The starting design is a 93-residue minibinder aimed at an exo-alpha-sialidase from Methylophilaceae, or possibly one domain of it.

Target sequence: MLLAAIPAHAQDCPAALRAEARDASGVVYQFWPVRLANEVQDLVMASPAAPDQIRRVTYGGSREAGCHFQALAMAHGGDWGWHLAWSSARGVFYARMDGAAWVSSPPKRFSRNSAKQIEFSLDGPLQLRWQEEGAAETRSVSSEDEGRNWSEPLALPGN

Starting binder: MLTKEEKKEKHLKIIQLARELFDKNEVGEVKLKEDDDIFIEILPIPSLGITLIQFVNKNDYDMTIKYKGRTFKSESLSDEEIEFLISVLKKNQ

A model of the two together, with the target as the first chain:
Amino acid sequence: MLLAAIPAHAQDCPAALRAEARDASGVVYQFWPVRLANEVQDLVMASPAAPDQIRRVTYGGSREAGCHFQALAMAHGGDWGWHLAWSSARGVFYARMDGAAWVSSPPKRFSRNSAKQIEFSLDGPLQLRWQEEGAAETRSVSSEDEGRNWSEPLALPGN
Amino acid sequence: MLTKEEKKEKHLKIIQLARELFDKNEVGEVKLKEDDDIFIEILPIPSLGITLIQFVNKNDYDMTIKYKGRTFKSESLSDEEIEFLISVLKKNQ
């Protein structure tokens, strides 16, 4: 069976809730929430250049109304694949997406608190930064091995 | 005897095949369980007697497969068990 249409952005999520990044050749990939055929809201990843190759990233969504995700981030991990991060009511999560097999790793949870903002930095070692709801400070984790192992979360200086 | 790298590749293959089966057969929901610092994703495929269990905050690609009452944990799979699981999962595609 061929995918006749790309799953639309989940209508009960803000349209701006979408992450993107480019591979080494400049091909754009995107990461966004959808309602799957069984009405579960979860995150998927795909390139507009290959819209029939959609990869499911998360498996923990539900059919409840409303937007289940608050923030998303995405970064290219070189020839091996991708870094993905998201916030939901259950916390702040990270997964690797293998670029050959197109299977996400099991997620790692860095916080039980949701975050309104998440971003990767590749300026130096791989870093994931986020600001939890109700917090003034930004937290971060770093990886020296492409997201396989991470430091303990640190609060970045705020004030 | 499989090397550590070959085992990693085959573990990834098992996860890939199990998720493809879940996506084809599953109409309902992933079950989520949370206990203290453990967060568990459970992908049941009741019609096939297969369940994939993956643990948040575990090493990359760690998983458990339950198959018809038997439990297979990635950290203790023998080479023979790896090939058995791949065979079962491919047969049900």
């Amino acid at each position: 069976m061929l995918l006749a249409a790309i799953p639309a952005h989940a209508q009960d999520c803000p349209a701006a809730l979408r992450a993107e990044a480019r591979d080494a050749s400049g091909v754009v990939y995107q990461f966004w929430p959808v309602r799957l055929a069984n009405e579960v809201q979860d995150l998927v990843m795909a390139s507009p250049a290959a819209p029939d190759q959609i990869r499911r990233v998360t498996y923990g969504g539900s059919r409840e109304a409303g937007c289940h995700f608050q923030a998303l981030a995405m970064a290219h991990g070189g020839d091996w694949g991708w870094h993905l991060a998201w916030s939901s009511a259950r916390g702040v999560f990270y997964a690797r997406m293998d670029g050959a097999a197109w299977v996400s790793s099991p997620p790692k949870r860095f916080s039980r608190n949701s975050a309104k903002q998440i971003e990767f930095s590749l300026d130096g070692p791989l870093q994931l930064r986020w600001q939890e709801e109700g917090a003034a400070e930004t937290r971060s984790v770093s990886s020296e091995d492409e997201g396989r192992n991470w430091s303990e979360p640190l609060a970045l200086p705020g004030n | 005897m499989l090397t550590k790298e070959e085992k990693k590749e085959k573990h990834l293959k098992i996860i890939q095949l199990a998720r493809e089966l879940f996506d084809k057969n599953e109409v309902g929901e992933v079950k989520l369980k949370e206990d203290d610092d453990i967060f568990i994703e459970i992908l049941p495929i009741p019609s096939l007697g297969i369940t994939l269990i993956q643990f948040v905050n575990k090493n990359d690609y760690d998983m458990t497969i339950k198959y018809k009452g038997r439990t297979f944990k990635s950290e203790s799979l023998s080479d023979e068990e790896i090939e058995f699981l791949i065979s079962v999962l491919k047969k049900n595609q």

The binder meets the target with its first helix and a sheet. On the helix, Leu12, Ile15 and Gln16 gather around the target's Val103, and Arg19 hydrogen-bonds to target Ser104. The strands cover the target's Tyr59, Phe93, Pro106 and Pro107, while several acidic binder residues pair with target arginines.

All structures and binding effects here are predicted from computer models, not measured. Each round edits the parent sequence, meaning the best binder so far.

## Round 1: Glu29, Glu34 and Gln54

Is binding worse or better with E29D+E34R+Q54R? The binder's Glu29 grazes target Arg63, Glu34 forms salt bridges with target Arg90 and Arg109, and Gln54 rests on target Pro106.

Far worse, by prediction, with no reliable placement for the binder. Putting an arginine beside two others could turn attraction into repulsion, though the edits are not tested separately.

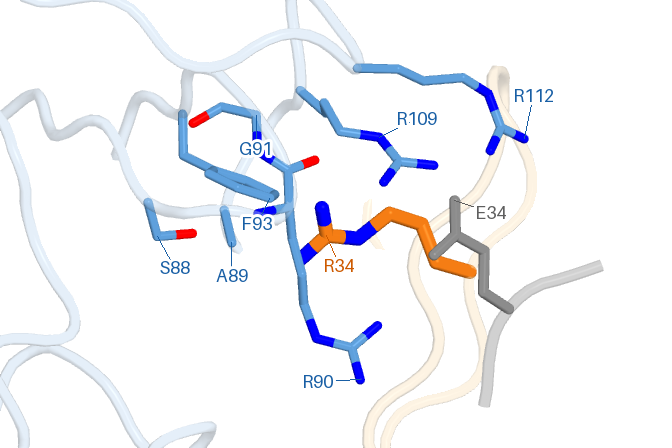
E34R near target Arg90 and Arg109, with the old side chain gray, the new one orange and target residues blue. Each close-up shows one of several predicted models, with close polar atoms joined by dashes; some don't hold up in repeat predictions, and the text doesn't count them.

## Round 2: Tyr61

Does Y61E raise binding? Tyr61, on the binder's fourth strand, has no lasting contact with the target.

It doesn't; predicted binding falls sharply and the pose becomes uncertain. The contacts do not explain why.

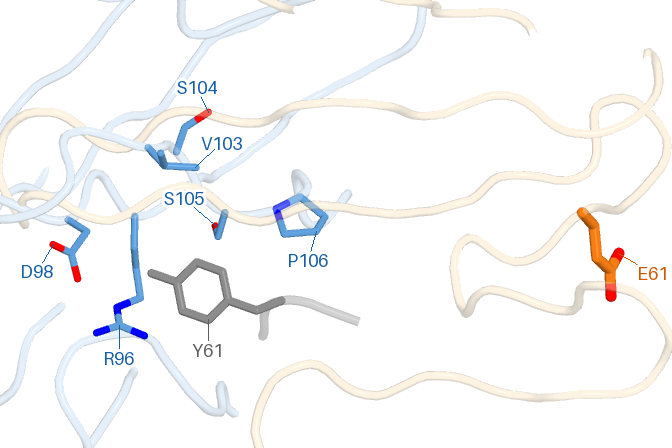
Y61E with target Arg96, Asp98 and Pro106.

## Round 3: Asp23, Asp36 and Phe55

Would you expect D23H+D36S+F55M to destabilise the complex? The binder's Asp23 pairs with target Arg56 and hydrogen-bonds to target Tyr59. Asp36 and Phe55 only brush the target's Arg112 and Pro106, respectively.

Yes, the complex is predicted to be much less stable, and no clear pose emerges. Removing two negative charges near arginines may contribute.

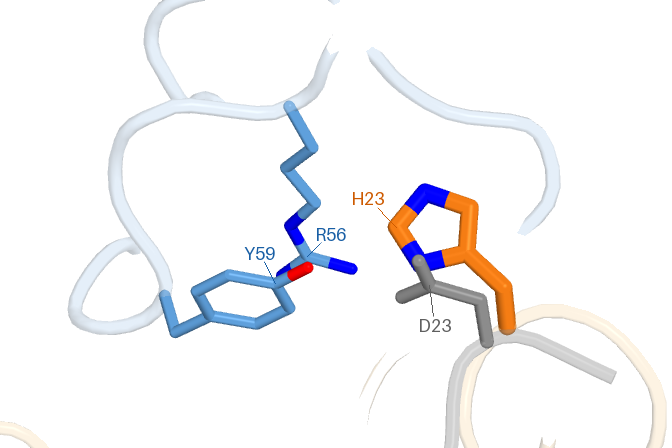
D23H with target Arg56 and Tyr59.

## Round 4: Asp23, Glu34 and Asn57

Does D23E+E34K+N57E push affinity up or down? The binder's Asp23 and Glu34 both pair with target arginines, and Asn57 skims target Pro107 and Lys108.

Far down, the model predicts, without settling on a pose. D23E preserves its charge, so the reversal at 34 is a natural, if unproven, suspect.

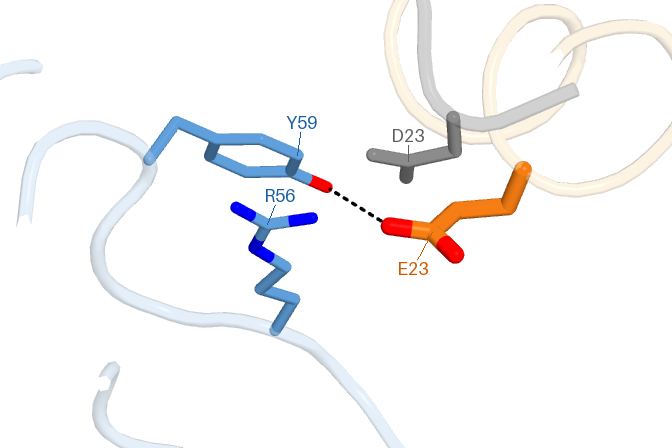
D23E with target Arg56 and Tyr59.

## Round 5: Arg19, Asp23 and Val30

Is binding worse or better with R19N+D23S+V30T? All three binder residues touch the target's Tyr59, with Arg19 also bonding to target Ser104 and Asp23 to target Arg56.

Predicted binding is far worse, and the binder's position is unresolved. The shorter residues at 19 and 23 may be unable to reach those partners.

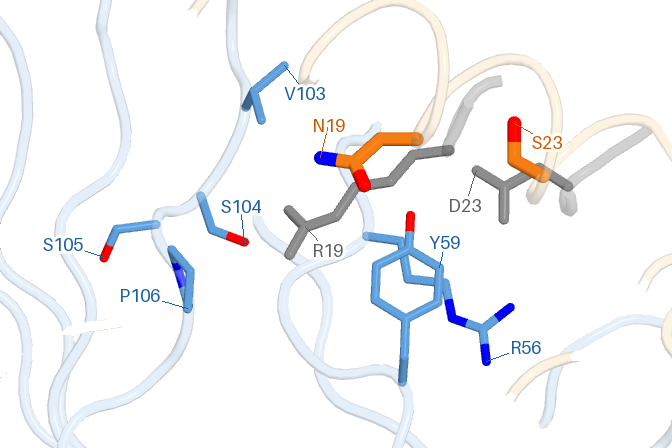
R19N and D23S with target Arg56, Tyr59 and Ser104.

## Round 6: Phe22, Glu26 and Lys58

Does F22D+E26Y+K58Y raise binding? In the binder's loops, Phe22 leans on target Tyr59, Glu26 lightly touches target Asn38 and Arg56, and Lys58 has no regular partner.

It doesn't; computed binding drops steeply, leaving no dependable pose. One possible cost is trading a ring that shields Tyr59 for a small charged group.

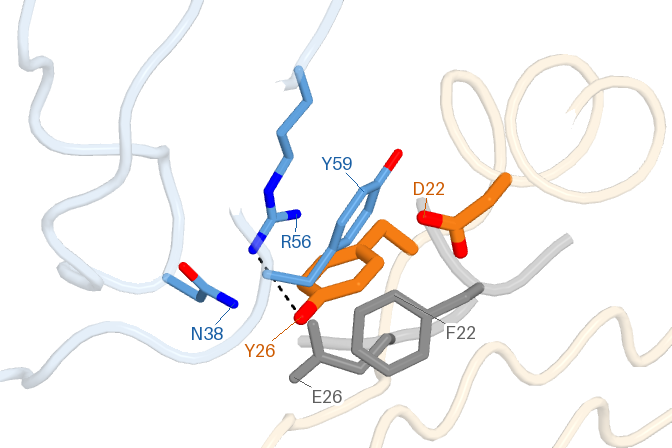
E26Y and F22D with target Asn38, Arg56 and Tyr59.

## Round 7: Gln54, Val56 and Asn57

Would you expect Q54L+V56W+N57Q to destabilise the complex? These residues of the binder's third strand lie along the target's Pro106, Pro107 and Lys108, Asn57 only loosely.

Yes, the predicted destabilisation is large, and the docking is uncertain. Tryptophan may be too bulky for the space at 56.

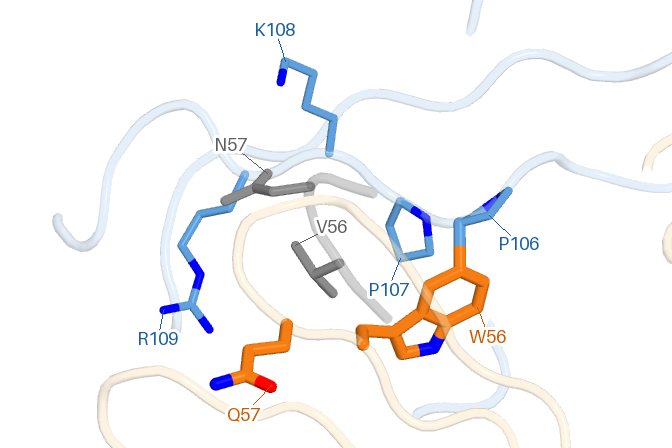
V56W and N57Q with target Pro106, Pro107 and Lys108.

## Round 8: Gly28

Does G28W push affinity up or down? Gly28 sits in a binder loop and makes no consistent target contact.

Well down, in the prediction, with no convincing pose. The large ring may crowd the target or strain a loop that had no side chain here.

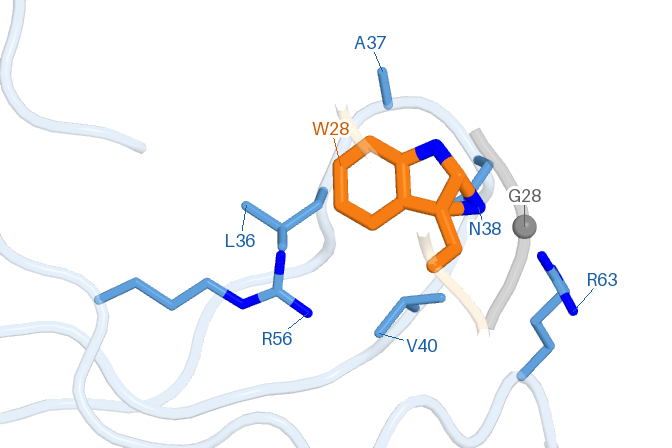
G28W with target Asn38, Val40 and Arg63.

## Round 9: Arg19, Glu34 and Asp36

Is binding worse or better with R19I+E34Q+D36I? The binder's Arg19 contacts target Tyr59 and Ser104, Glu34 bridges target Arg90 and Arg109, and Asp36 grazes target Arg112.

Worse, as modelled, and the pose is unclear. Isoleucine cannot make the arginine's hydrogen bonds and two acids disappear, any of which could matter.

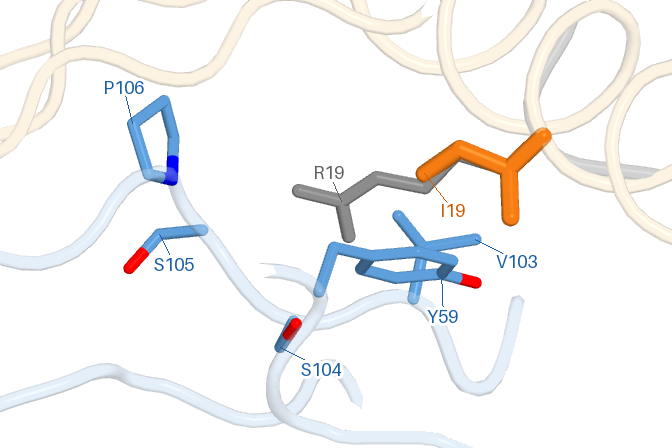
R19I with target Tyr59 and Ser104.

## Round 10: Met63

Does M63Y raise binding? Met63, on the binder's fourth strand, has no steady partner on the target.

It does, by a large predicted margin, and this becomes the parent sequence. Tyr63 also lacks steady contact, but the binder's Lys58 now meets target Asn149, while Val56 leaves target Lys108. The effect is presumably indirect, perhaps through a better-supported sheet.

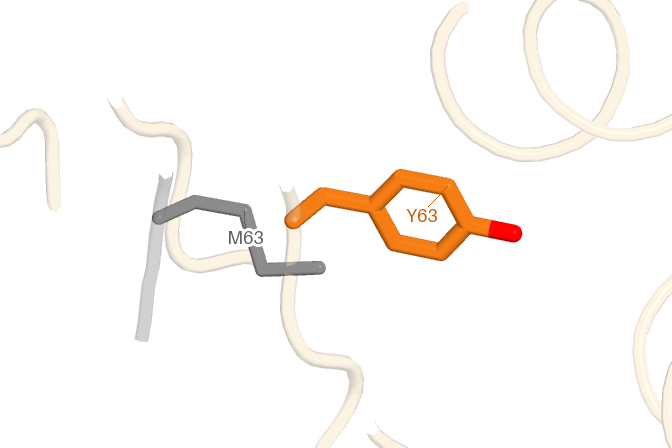
M63Y, with no target residue close enough to draw.

## Round 11: Arg19, Gly28 and Phe39

Would you expect R19W+G28D+F39M to destabilise the complex? The binder's Arg19 holds target Tyr59 and Ser104, Gly28 brushes target Asn38, Val40 and Gly61, and Phe39 nestles against target Phe93, Pro107 and Arg109.

Yes, the model predicts a much less stable complex and cannot place the binder with confidence. Losing the hydrogen bonds at 19 or the ring at 39 could be responsible.

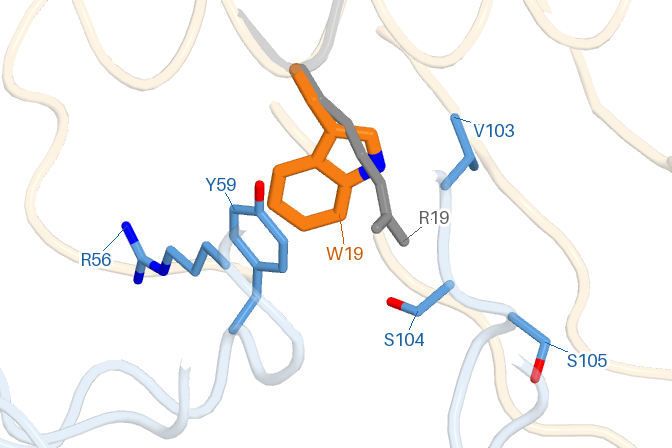
R19W with target Tyr59, Val103 and Ser104.

## Round 12: Gln16, Gly28 and Leu32

Does Q16R+G28A+L32E push affinity up or down? The binder's Gln16 touches target Val103 and hydrogen-bonds to the backbone of target Ala101. Gly28 skims the surface around target Asn38, and Leu32 now has no regular contact.

Up, by prediction, so all three edits join the parent sequence. Arg16 keeps the glutamine's contacts, Ala28 rests against target Asn38, and Glu32 forms a salt bridge with target Arg90. The added packing and charge pairing both plausibly help.

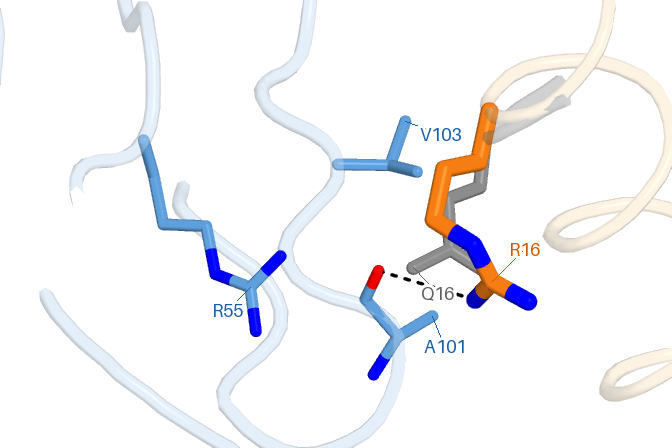
Q16R with target Ala101 and Val103.

## Round 13: Glu32, Gln54 and Asp60

Is binding worse or better with E32Q+Q54H+D60Y? The binder's Glu32 pairs with target Arg90, Gln54 lies on target Pro106, and Asp60 pairs with target Arg96 and Arg148.

Far worse in the model, which offers no trustworthy pose. Removing acids from two arginine-rich patches is a likely cause.

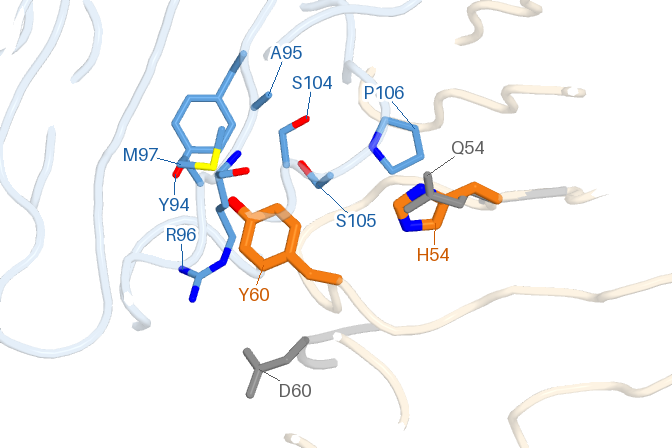
D60Y and Q54H with target Arg96 and Pro106.

## Round 14: Val56, Tyr61 and Asp62

Does V56A+Y61E+D62G raise binding? The binder's Val56 sits against target Pro106, while Tyr61 and Asp62 have no lasting target contacts.

It does, the model predicts, and the trio is carried forward. Ala56 touches target Pro106 and Lys108, Glu61 forms salt bridges with target Arg96 and Lys108, and Gly62 grazes Pro106. The pose shifts: binder Val27 gains target Val40 and Arg63, and Val30 gains target Arg90, while Asp23 loses target Tyr59 and Asp37 its bridge to target Arg109.

Y61E alone fared badly in round 2, so context seems to matter. Smaller neighbors may let the glutamate reach its partners, though the parent sequence has changed too.

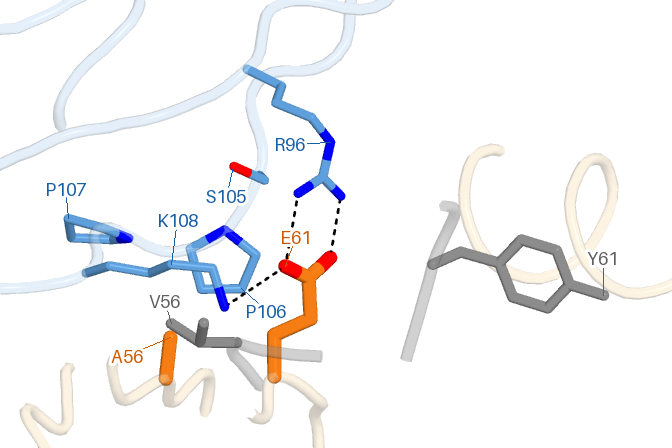
V56A and Y61E with target Arg96, Pro106 and Lys108.

## Round 15: Phe55

Would you expect F55V to destabilise the complex? Phe55, on the binder's third strand, only just reaches target Pro106.

Yes, the complex is predicted to be far less stable. Val55 keeps that faint contact, but binder Lys58 loses its backbone hydrogen bond to target Trp150 and its contact with target Glu152, and Val27 leaves target Arg63. The ring may support the binder's own fold.

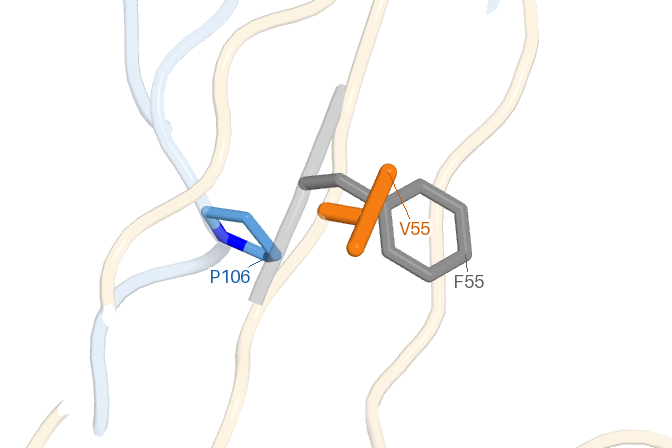
F55V with target Pro106.

## Round 16: Val30, Lys33 and Phe39

Does V30W+K33W+F39I push affinity up or down? The binder's Val30 touches target Arg90, Lys33 brushes target Arg112, and Phe39 lies among target Arg90, Phe93, Pro107 and Arg109.

Down, as computed. Trp30 meets target Gly60 instead, Trp33 finds no steady partner, and Ile39 keeps all but Arg90. Binder Val27 also loses target Val40 and Arg63. Uncovering Arg90 may be part of the cost.

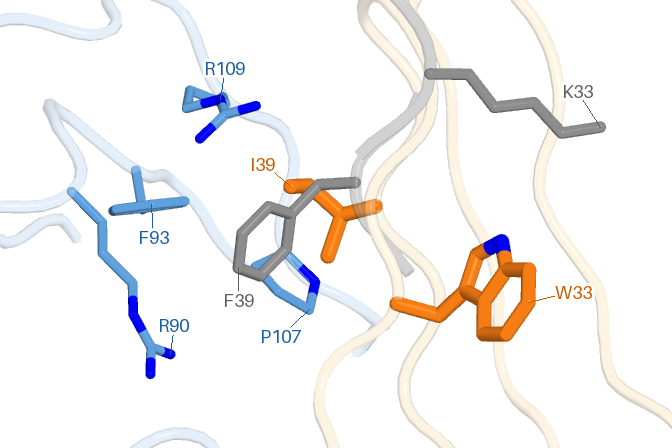
F39I and K33W with target Arg90, Phe93, Pro107 and Arg109.

## Round 17: Leu12, Val30 and Leu43

Is binding worse or better with L12N+V30K+L43R? The binder's Leu12 covers target Asp98, Ala101 and Val103, Val30 touches target Arg90, and Leu43 lies against target Tyr59.

Far worse, by prediction, with no well-defined pose. Three hydrophobic contact residues turn polar or charged, and the lysine may also repel Arg90.

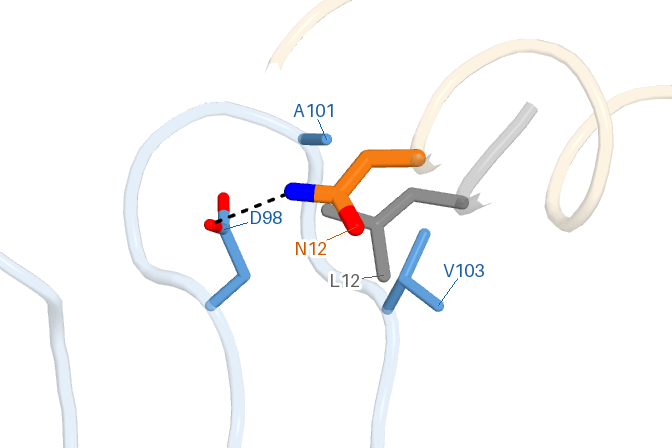
L12N with target Asp98, Ala101 and Val103.

## Round 18: Glu32

Does E32M raise binding? On the binder's first strand, Glu32 now forms salt bridges with target Arg109 and Arg112.

It doesn't; it lowers predicted binding. Met32 settles against target Gly60 and Arg90. Binder Glu34 picks up target Arg109 and Val30 moves from Arg90 to target Tyr59, while Val27 loses target Val40 and Arg63. This single edit suggests that the charge at 32 is worth more than hydrophobic contact.

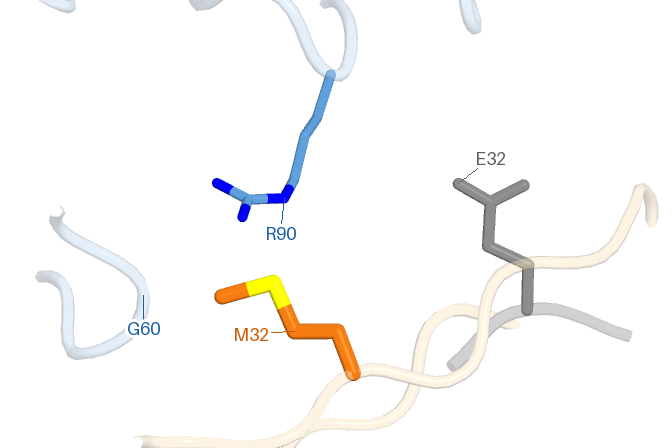
E32M with target Gly60 and Arg90.

## What this target favors

The best design comes from round 14 and carries Q16R+G28A+L32E+V56A+Y61E+D62G+M63Y. It is predicted to bind far better than the start, with a confidently modelled interface.

Final binder: MLTKEEKKEKHLKIIRLARELFDKNEVAEVKEKEDDDIFIEILPIPSLGITLIQFANKNDEGYTIKYKGRTFKSESLSDEEIEFLISVLKKNQ

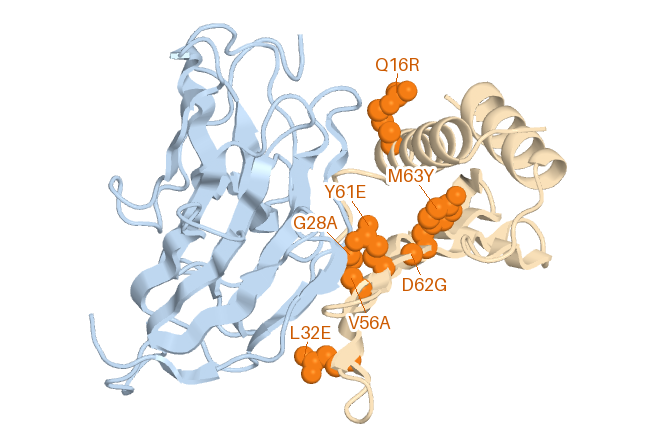
The final complex, with the target pale blue, the binder pale orange and changed side chains as orange spheres.

The predictions favor acids facing the target's basic patches: binder Glu32 against target Arg109 and Arg112, and, in the final setting, Glu61 against target Arg96 and Lys108. They favor hydrophobic binder residues at 12 and 15 over target Val103, at 43 on target Tyr59, at 30 on target Arg90, and at 27 on target Val40, with a ring at 39 against target Phe93 and Pro107.

Binder Arg19 supplies hydrogen bonds to target Ser104, and the backbone from 57 to 60 bonds to target Lys108 and Trp150. Small side chains appear to suit binder positions 28 and 56, while aromatic ones at 55 and 63 seem to help indirectly.

The predictions disfavor tryptophan at 28, shrinking Phe55 and replacing Glu32 with methionine. More tentatively, since the evidence comes from combined edits, they argue against bulk at 56, replacing Arg19, making the hydrophobic contacts polar, and adding positive charge opposite the target's arginines.